# An antibody Fv against aminoglycoside phosphotransferase

We begin with an antibody Fv that sits against a largely helical patch of a Bacillus aminoglycoside phosphotransferase, possibly a single domain of the enzyme. Nothing here is measured: every structure and every effect on binding is a computed prediction.

The target: MPSDAAMAWTFFDKNSRNVFKEVLRIDEETWNRARGWALWKALITYDANKTSNKIVAEESHRVIQVIVDDYER

The starting design: VH: QVQLQQSGAELARPGASVKLSCKASGYNFTLHVTSWVKQRTGQGLEWIGENDPLLGHIYHNEKFRGKATLTADKSSSTAYVQLSSLTSEDSAVYFCARDLTSTDENYWGQGTLVTVSA VL: DVLMTQTPLSLPVSLGDQASISCRSSQSLQYSDGNNYLEWYLQKPGQSPKLLIYKASNRASGVPDRFSGSGSGTDFTLKISRVEAEDLGVYYCFQTLTYPSTFGGGTKLEIK

Predicted starting complex, target first:
Amino acid sequence: MPSDAAMAWTFFDKNSRNVFKEVLRIDEETWNRARGWALWKALITYDANKTSNKIVAEESHRVIQVIVDDYER
Amino acid sequence: QVQLQQSGAELARPGASVKLSCKASGYNFTLHVTSWVKQRTGQGLEWIGENDPLLGHIYHNEKFRGKATLTADKSSSTAYVQLSSLTSEDSAVYFCARDLTSTDENYWGQGTLVTVSA
Amino acid sequence: DVLMTQTPLSLPVSLGDQASISCRSSQSLQYSDGNNYLEWYLQKPGQSPKLLIYKASNRASGVPDRFSGSGSGTDFTLKISRVEAEDLGVYYCFQTLTYPSTFGGGTKLEIK
Repeated sequence: MPSDAAMAWTFFDKNSRNVFKEVLRIDEETWNRARGWALWKALITYDANKTSNKIVAEESHRVIQVIVDDYER
Repeated sequence: QVQLQQSGAELARPGASVKLSCKASGYNFTLHVTSWVKQRTGQGLEWIGENDPLLGHIYHNEKFRGKATLTADKSSSTAYVQLSSLTSEDSAVYFCARDLTSTDENYWGQGTLVTVSA
Repeated sequence: DVLMTQTPLSLPVSLGDQASISCRSSQSLQYSDGNNYLEWYLQKPGQSPKLLIYKASNRASGVPDRFSGSGSGTDFTLKISRVEAEDLGVYYCFQTLTYPSTFGGGTKLEIK
């Protein structure tokens, strides 16, 4: 499921994320949808928390940062 | 290697404005939050605010409302703080720092001395 | 705003002594994840601050093990087990839980 694969950007570093994708044989289209889901969830979480919960907002920023950094490589 | 290079010392008269720069290298400037910190001579540290170019968010410490304005230029990887209506209270060293809050790793510039005298 | 109170203001020591610096916050710095969002910095004369401790008790990379942080909630302590000359300077605590992030007033570690 794309939403299940999306936790790769929340819990794994880059090497572990690559191993996760390879071991589960996730195809590129499924992987791109998972990345899109992870990004969307982090963005709505950031927006909901940016003024009221600094810790959640900063974690959401970190997830967005990881996704953008992976994509631009 | 991550580096934050700050602009040189400023000597200004009361009532003037100065704009201090903090040029980033060795990392993707847009993805990281840059903070500004003030330190008057022989005094402690004060957090001025932060600028998040990725998400377009700027937070100013209320204490510095109207005094300090944070901006950034993504194309030059440079953060700025403009100090307006200078008084002797603004004479200080101003630091920029990357990822200052809630991280196990942060990086600081070398500081810029601002001296306000008649 | 969260008020951060450091004691003592000045701490004269002899090299080799143990030093202990206190930081008290006006609100709990413990978040629901169990972490305390409190950092310790050392600023040597003429230098920018350097991170020593994050999340109350974790040493930053390259920080000697003679530095240790402890405490939770509103009361935090930085200890230096055997003070060396390179440890002299001003120590600041810094809370990162809520905006605006705030520094303590500083503790100067200096030779007797």

Residues are numbered sequentially along each chain. VH lies along a target helix, with Leu31, Leu54 and Leu55 covering the stretch from His61 to Asp69 and hydrogen bonds on either side. VL holds the target's Asn53, Lys54 and Ile55, where a loop enters that helix. We compare each variant with the parent sequence, meaning the best design so far.

## The VL loops around target Lys54 and Ile55

Our first variant, VL Tyr31→Trp, scores below the parent sequence. Both rings rest against target Asn53 and Ile55, but only tyrosine hydrogen-bonds to Asn53, which suggests that its hydroxyl matters.

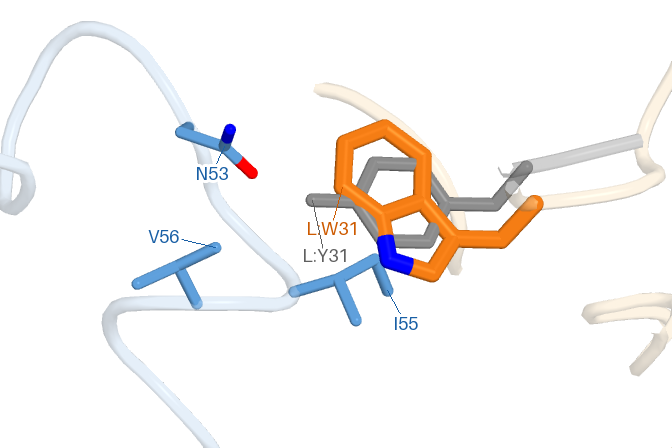
VL Tyr31→Trp beside target Asn53, Ile55 and Val56, with the old side chain gray, the new one orange and the target's residues blue. Dashes in these pictures mark polar contacts in a single prediction; the text goes by what most predictions agree on, which may be fewer bonds.

With VL Tyr99→Asp, computed binding goes down. Tyrosine lies against target Lys54, and aspartate keeps that contact while adding a salt bridge. However, the backbone hydrogen bond from VL Thr96 to the same lysine disappears. The charge pair apparently cannot repay the loss of the ring and that bond.

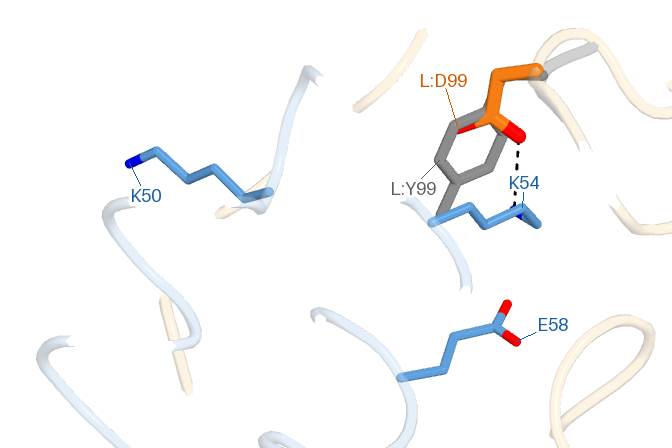
VL Tyr99→Asp with target Lys50, Lys54 and Glu58.

The pair VL Tyr31→Phe/Tyr99→Ile ranks lower. Phenylalanine extends its contacts to target Val56 but has no hydroxyl for Asn53. Isoleucine still meets target Lys54, while the VL Thr96 bond is lost again. Either substitution could be responsible.

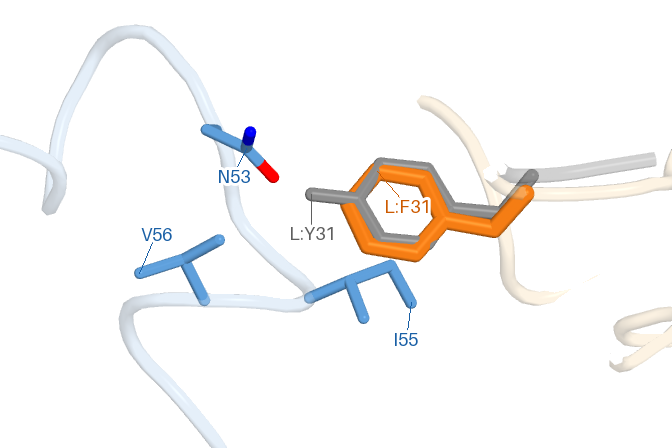
VL Tyr31→Phe with target Asn53, Ile55 and Val56.

For VL Asp33→Ile/Thr98→Trp, predicted affinity is far lower. The original residues only graze target Ile55 and Lys54, respectively, and the variant cannot be placed reliably on the target. Hydrophobic bulk may be unwelcome at this rim, though we have no new contacts to show it.

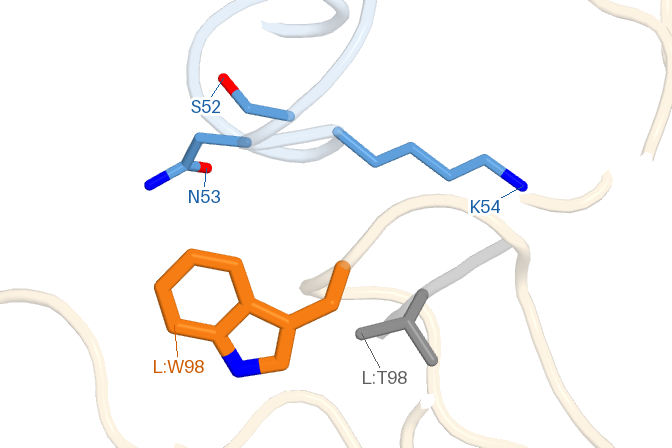
VL Thr98→Trp with target Ser52, Asn53 and Lys54.

## Both chains along the target helix

Next, VH Val33→Tyr/VL Tyr37→Asp scores far below the parent sequence. In the parent, the valine just reaches target His61 and the tyrosine leans on Ile55. The variant has no dependable binding geometry. Crowding near the histidine and a charge beside the nonpolar isoleucine are both plausible causes.

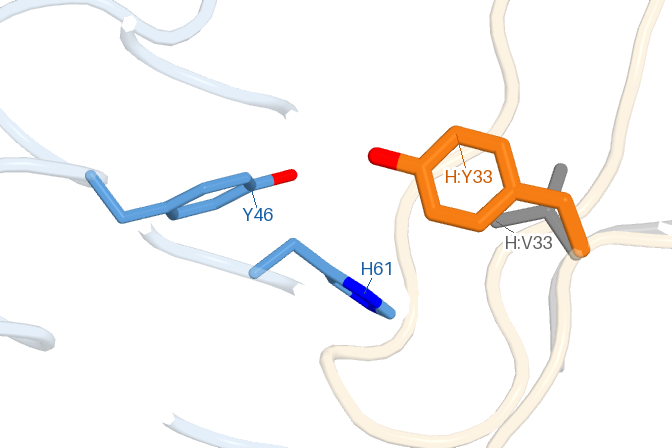
VH Val33→Tyr with target Tyr46 and His61.

VL Tyr99→Arg is expected to be a weaker binder. Arginine stays against target Lys54, now placing like charges together. Across the interface, VH gains contacts with target Tyr46 and Lys50, but VH Leu54 leaves His61 and Ile64, and VH Thr101 loses its hydrogen bond to Glu58. The cost may therefore extend well beyond the substituted site.

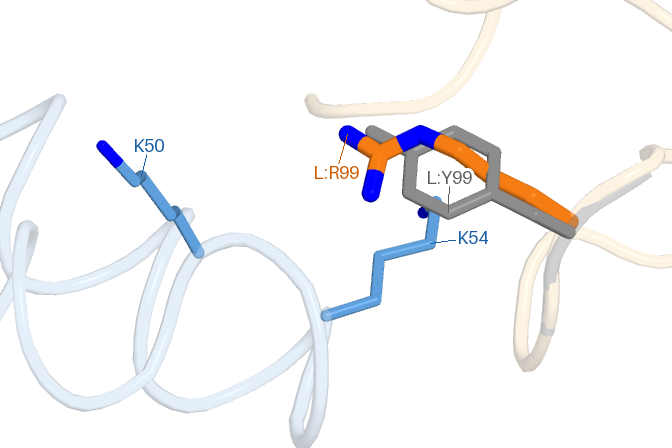
VL Tyr99→Arg with target Lys50 and Lys54, the old binder laid onto the new pose.

Shortening a side chain with VH Leu31→Val sends computed binding down. Valine keeps the backbone hydrogen bond to target Gln65 and still touches Gln65 and Val68, but it no longer reaches Asp69. VH Leu55 also comes away from target His61 and Ile64. Leucine's extra length probably helps seat VH on the helix.

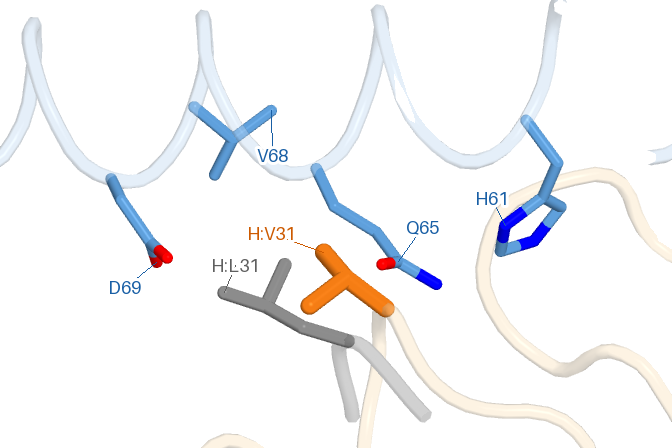
VH Leu31→Val with target His61, Gln65, Val68 and Asp69.

VH His32→Asp/Leu54→Thr ranks much lower. In the parent, histidine hydrogen-bonds to target Gln65 and leucine covers His61 and Ile64; the variant's placement is too uncertain to read. Shorter, polar replacements may serve neither role, but we cannot separate their effects.

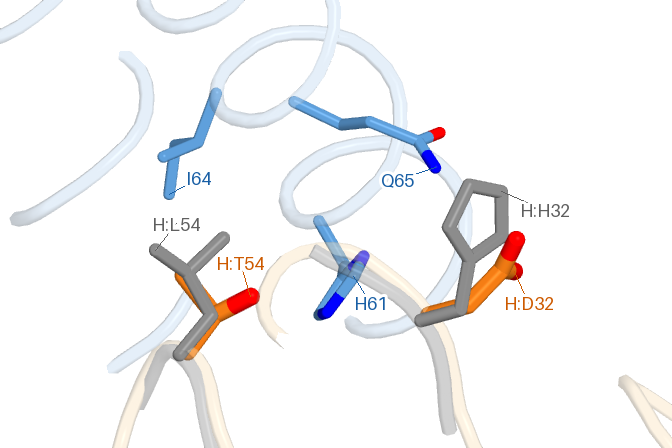
VH His32→Asp/Leu54→Thr with target His61, Ile64 and Gln65, the variant laid onto the earlier design's pose.

Back on the other chain, VL Tyr99→Glu gives a much lower predicted affinity. Tyrosine's contact with target Lys54 gives way to a complex that cannot be modelled with confidence. Since acidic and basic replacements both fall short, the ring's shape likely counts for more than charge.

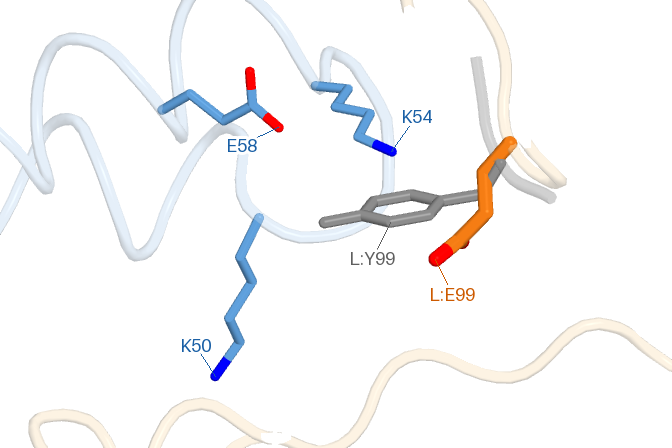
VL Tyr99→Glu with target Lys50, Lys54 and Glu58.

## CDR-H2 and the VL rim

The variant VH Leu55→Asn/VL Asp33→Asn scores below its parent. VH Asn55 hydrogen-bonds to target Tyr46 and touches Lys50, but gives up leucine's contacts with His61 and Ile64. Farther off, VH Asn28 loses its bond to target Glu72. VL Asn33 stays peripheral, so the lost nonpolar cover is a reasonable suspect, although it is not tested alone.

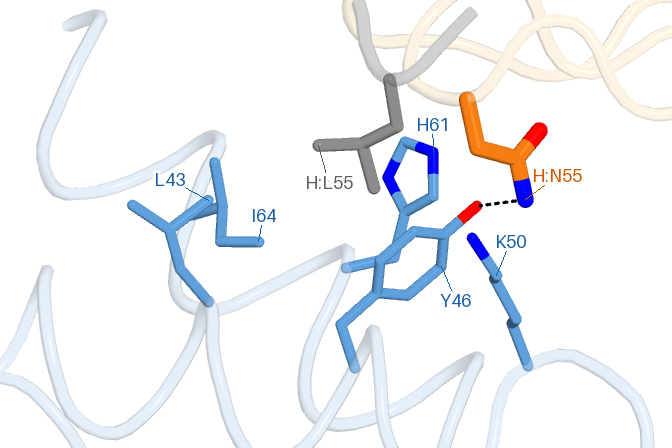
VH Leu55→Asn with target Leu43, Tyr46, Lys50, His61 and Ile64.

With VH Asp52→Ser, computed binding goes up. Serine preserves aspartate's hydrogen bond to target His61. VH His57 now meets target Tyr46 and VH Thr101 gains a backbone hydrogen bond to Lys54, although VH Leu54 slips off His61. A small neutral partner may let the loop settle more comfortably. We carry VH Ser52 forward in the parent sequence.

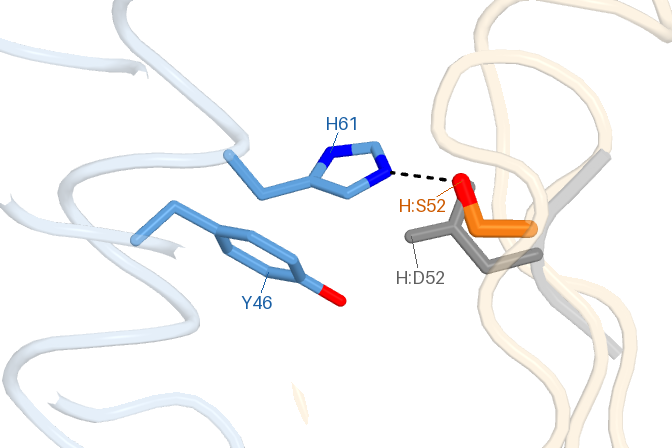
VH Asp52→Ser with target Tyr46 and His61.

On that background, VH Leu54→Gln/VL Thr96→Asp is expected to be a far weaker binder. The parent's leucine rests on target Ile64, and its threonine makes the backbone bond to Lys54. No trustworthy arrangement emerges for the variant. This echoes the earlier polar replacement of VH Leu54, but again a second substitution clouds the cause.

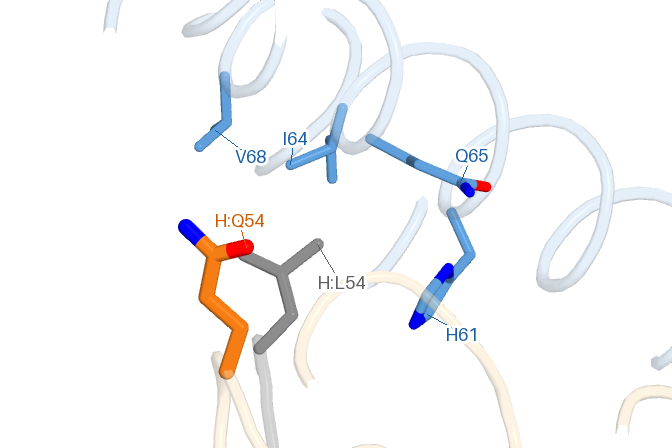
VH Leu54→Gln with target His61, Ile64, Gln65 and Val68, the variant laid onto the earlier design's pose.

VH Gly56→Asn/VL Ser101→Thr ranks higher than the parent sequence. The VH position makes no lasting target contact before or after, and the VL position only brushes Lys54 in both. Elsewhere, VH His57 picks up target Lys50 while VH Thr101 loses its backbone bond to Lys54. These contacts do not clearly explain the gain, and both substitutions go forward together.

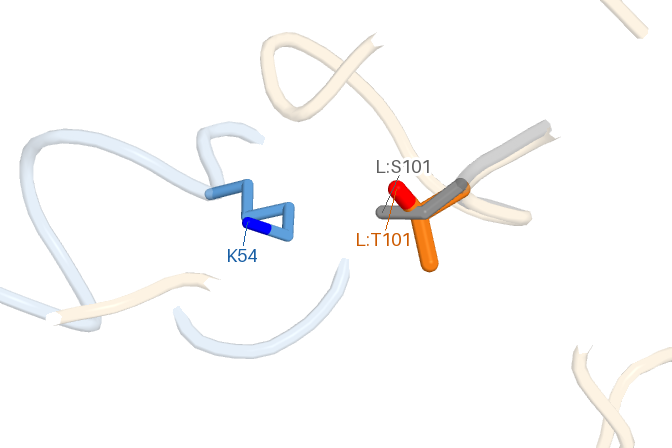
VL Ser101→Thr with target Lys54.

## CDR-L3 beside target Lys54

Computed binding goes down sharply with VL Tyr99→Pro. The ring that lay along target Lys54 is gone, and the Fv finds no reliable position. Proline offers less surface and restricts the backbone, either of which could hurt.

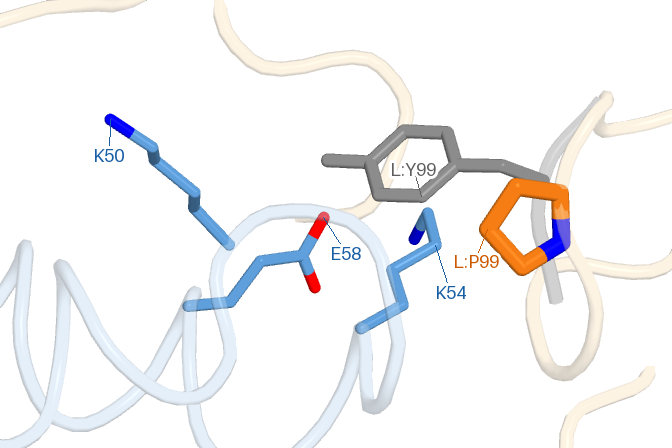
VL Tyr99→Pro with target Lys50, Lys54 and Glu58, the variant laid onto the earlier design's pose.

VL Thr98→Glu leaves predicted affinity essentially unchanged. Like threonine, glutamate only skims target Lys54, and no salt bridge appears. The parent sequence keeps its threonine.

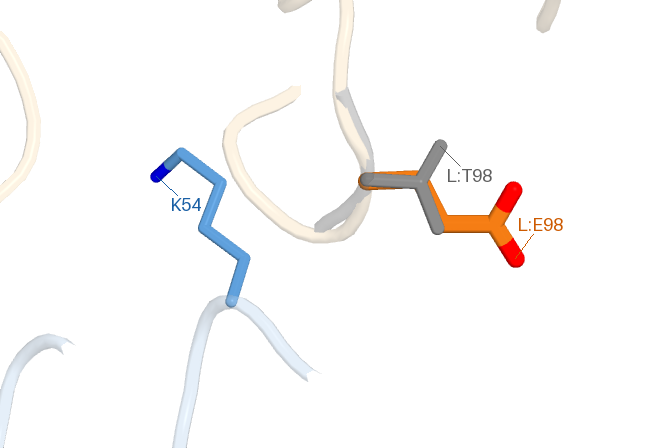
VL Thr98→Glu with target Lys54.

## The whole interface

The best design overall carries VH Asp52→Ser/VH Gly56→Asn/VL Ser101→Thr. It ranks far higher than the start, and its interface is predicted with moderate confidence.

The final design: VH: QVQLQQSGAELARPGASVKLSCKASGYNFTLHVTSWVKQRTGQGLEWIGENSPLLNHIYHNEKFRGKATLTADKSSSTAYVQLSSLTSEDSAVYFCARDLTSTDENYWGQGTLVTVSA VL: DVLMTQTPLSLPVSLGDQASISCRSSQSLQYSDGNNYLEWYLQKPGQSPKLLIYKASNRASGVPDRFSGSGSGTDFTLKISRVEAEDLGVYYCFQTLTYPTTFGGGTKLEIK

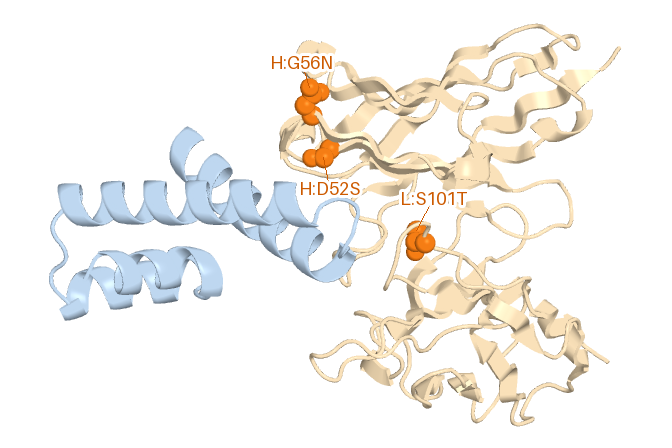
The final complex, with the target pale blue, the binder pale orange and the side chains that differ from the start as orange spheres.

So what does this target want? Along its helix, the predictions favor leucines at VH 31, 54 and 55, covering target His61, Ile64 and Val68. Around them they favor hydrogen-bonding partners: a small neutral VH Ser52 for His61, VH His32 for Gln65, VH Asn28 for Glu72, VH His57 for Tyr46, and VH Thr101 for Lys54 and Glu58. VH Asn56 and VL Thr101 are favored as a pair, for reasons that remain unclear.

On VL, the predictions favor tyrosines: Tyr31 with its hydroxyl toward target Asn53, Tyr37 against Ile55, and Tyr99 along Lys54, with the VL Thr96 backbone bond intact. They argue against shortening VH Leu31 and against trading VL Tyr99 for proline or a charged residue, even one that forms a salt bridge. More tentatively, since the evidence comes from paired substitutions, they disfavor polar residues at VH 54 and 55 and hydrophobic bulk at the VL rim.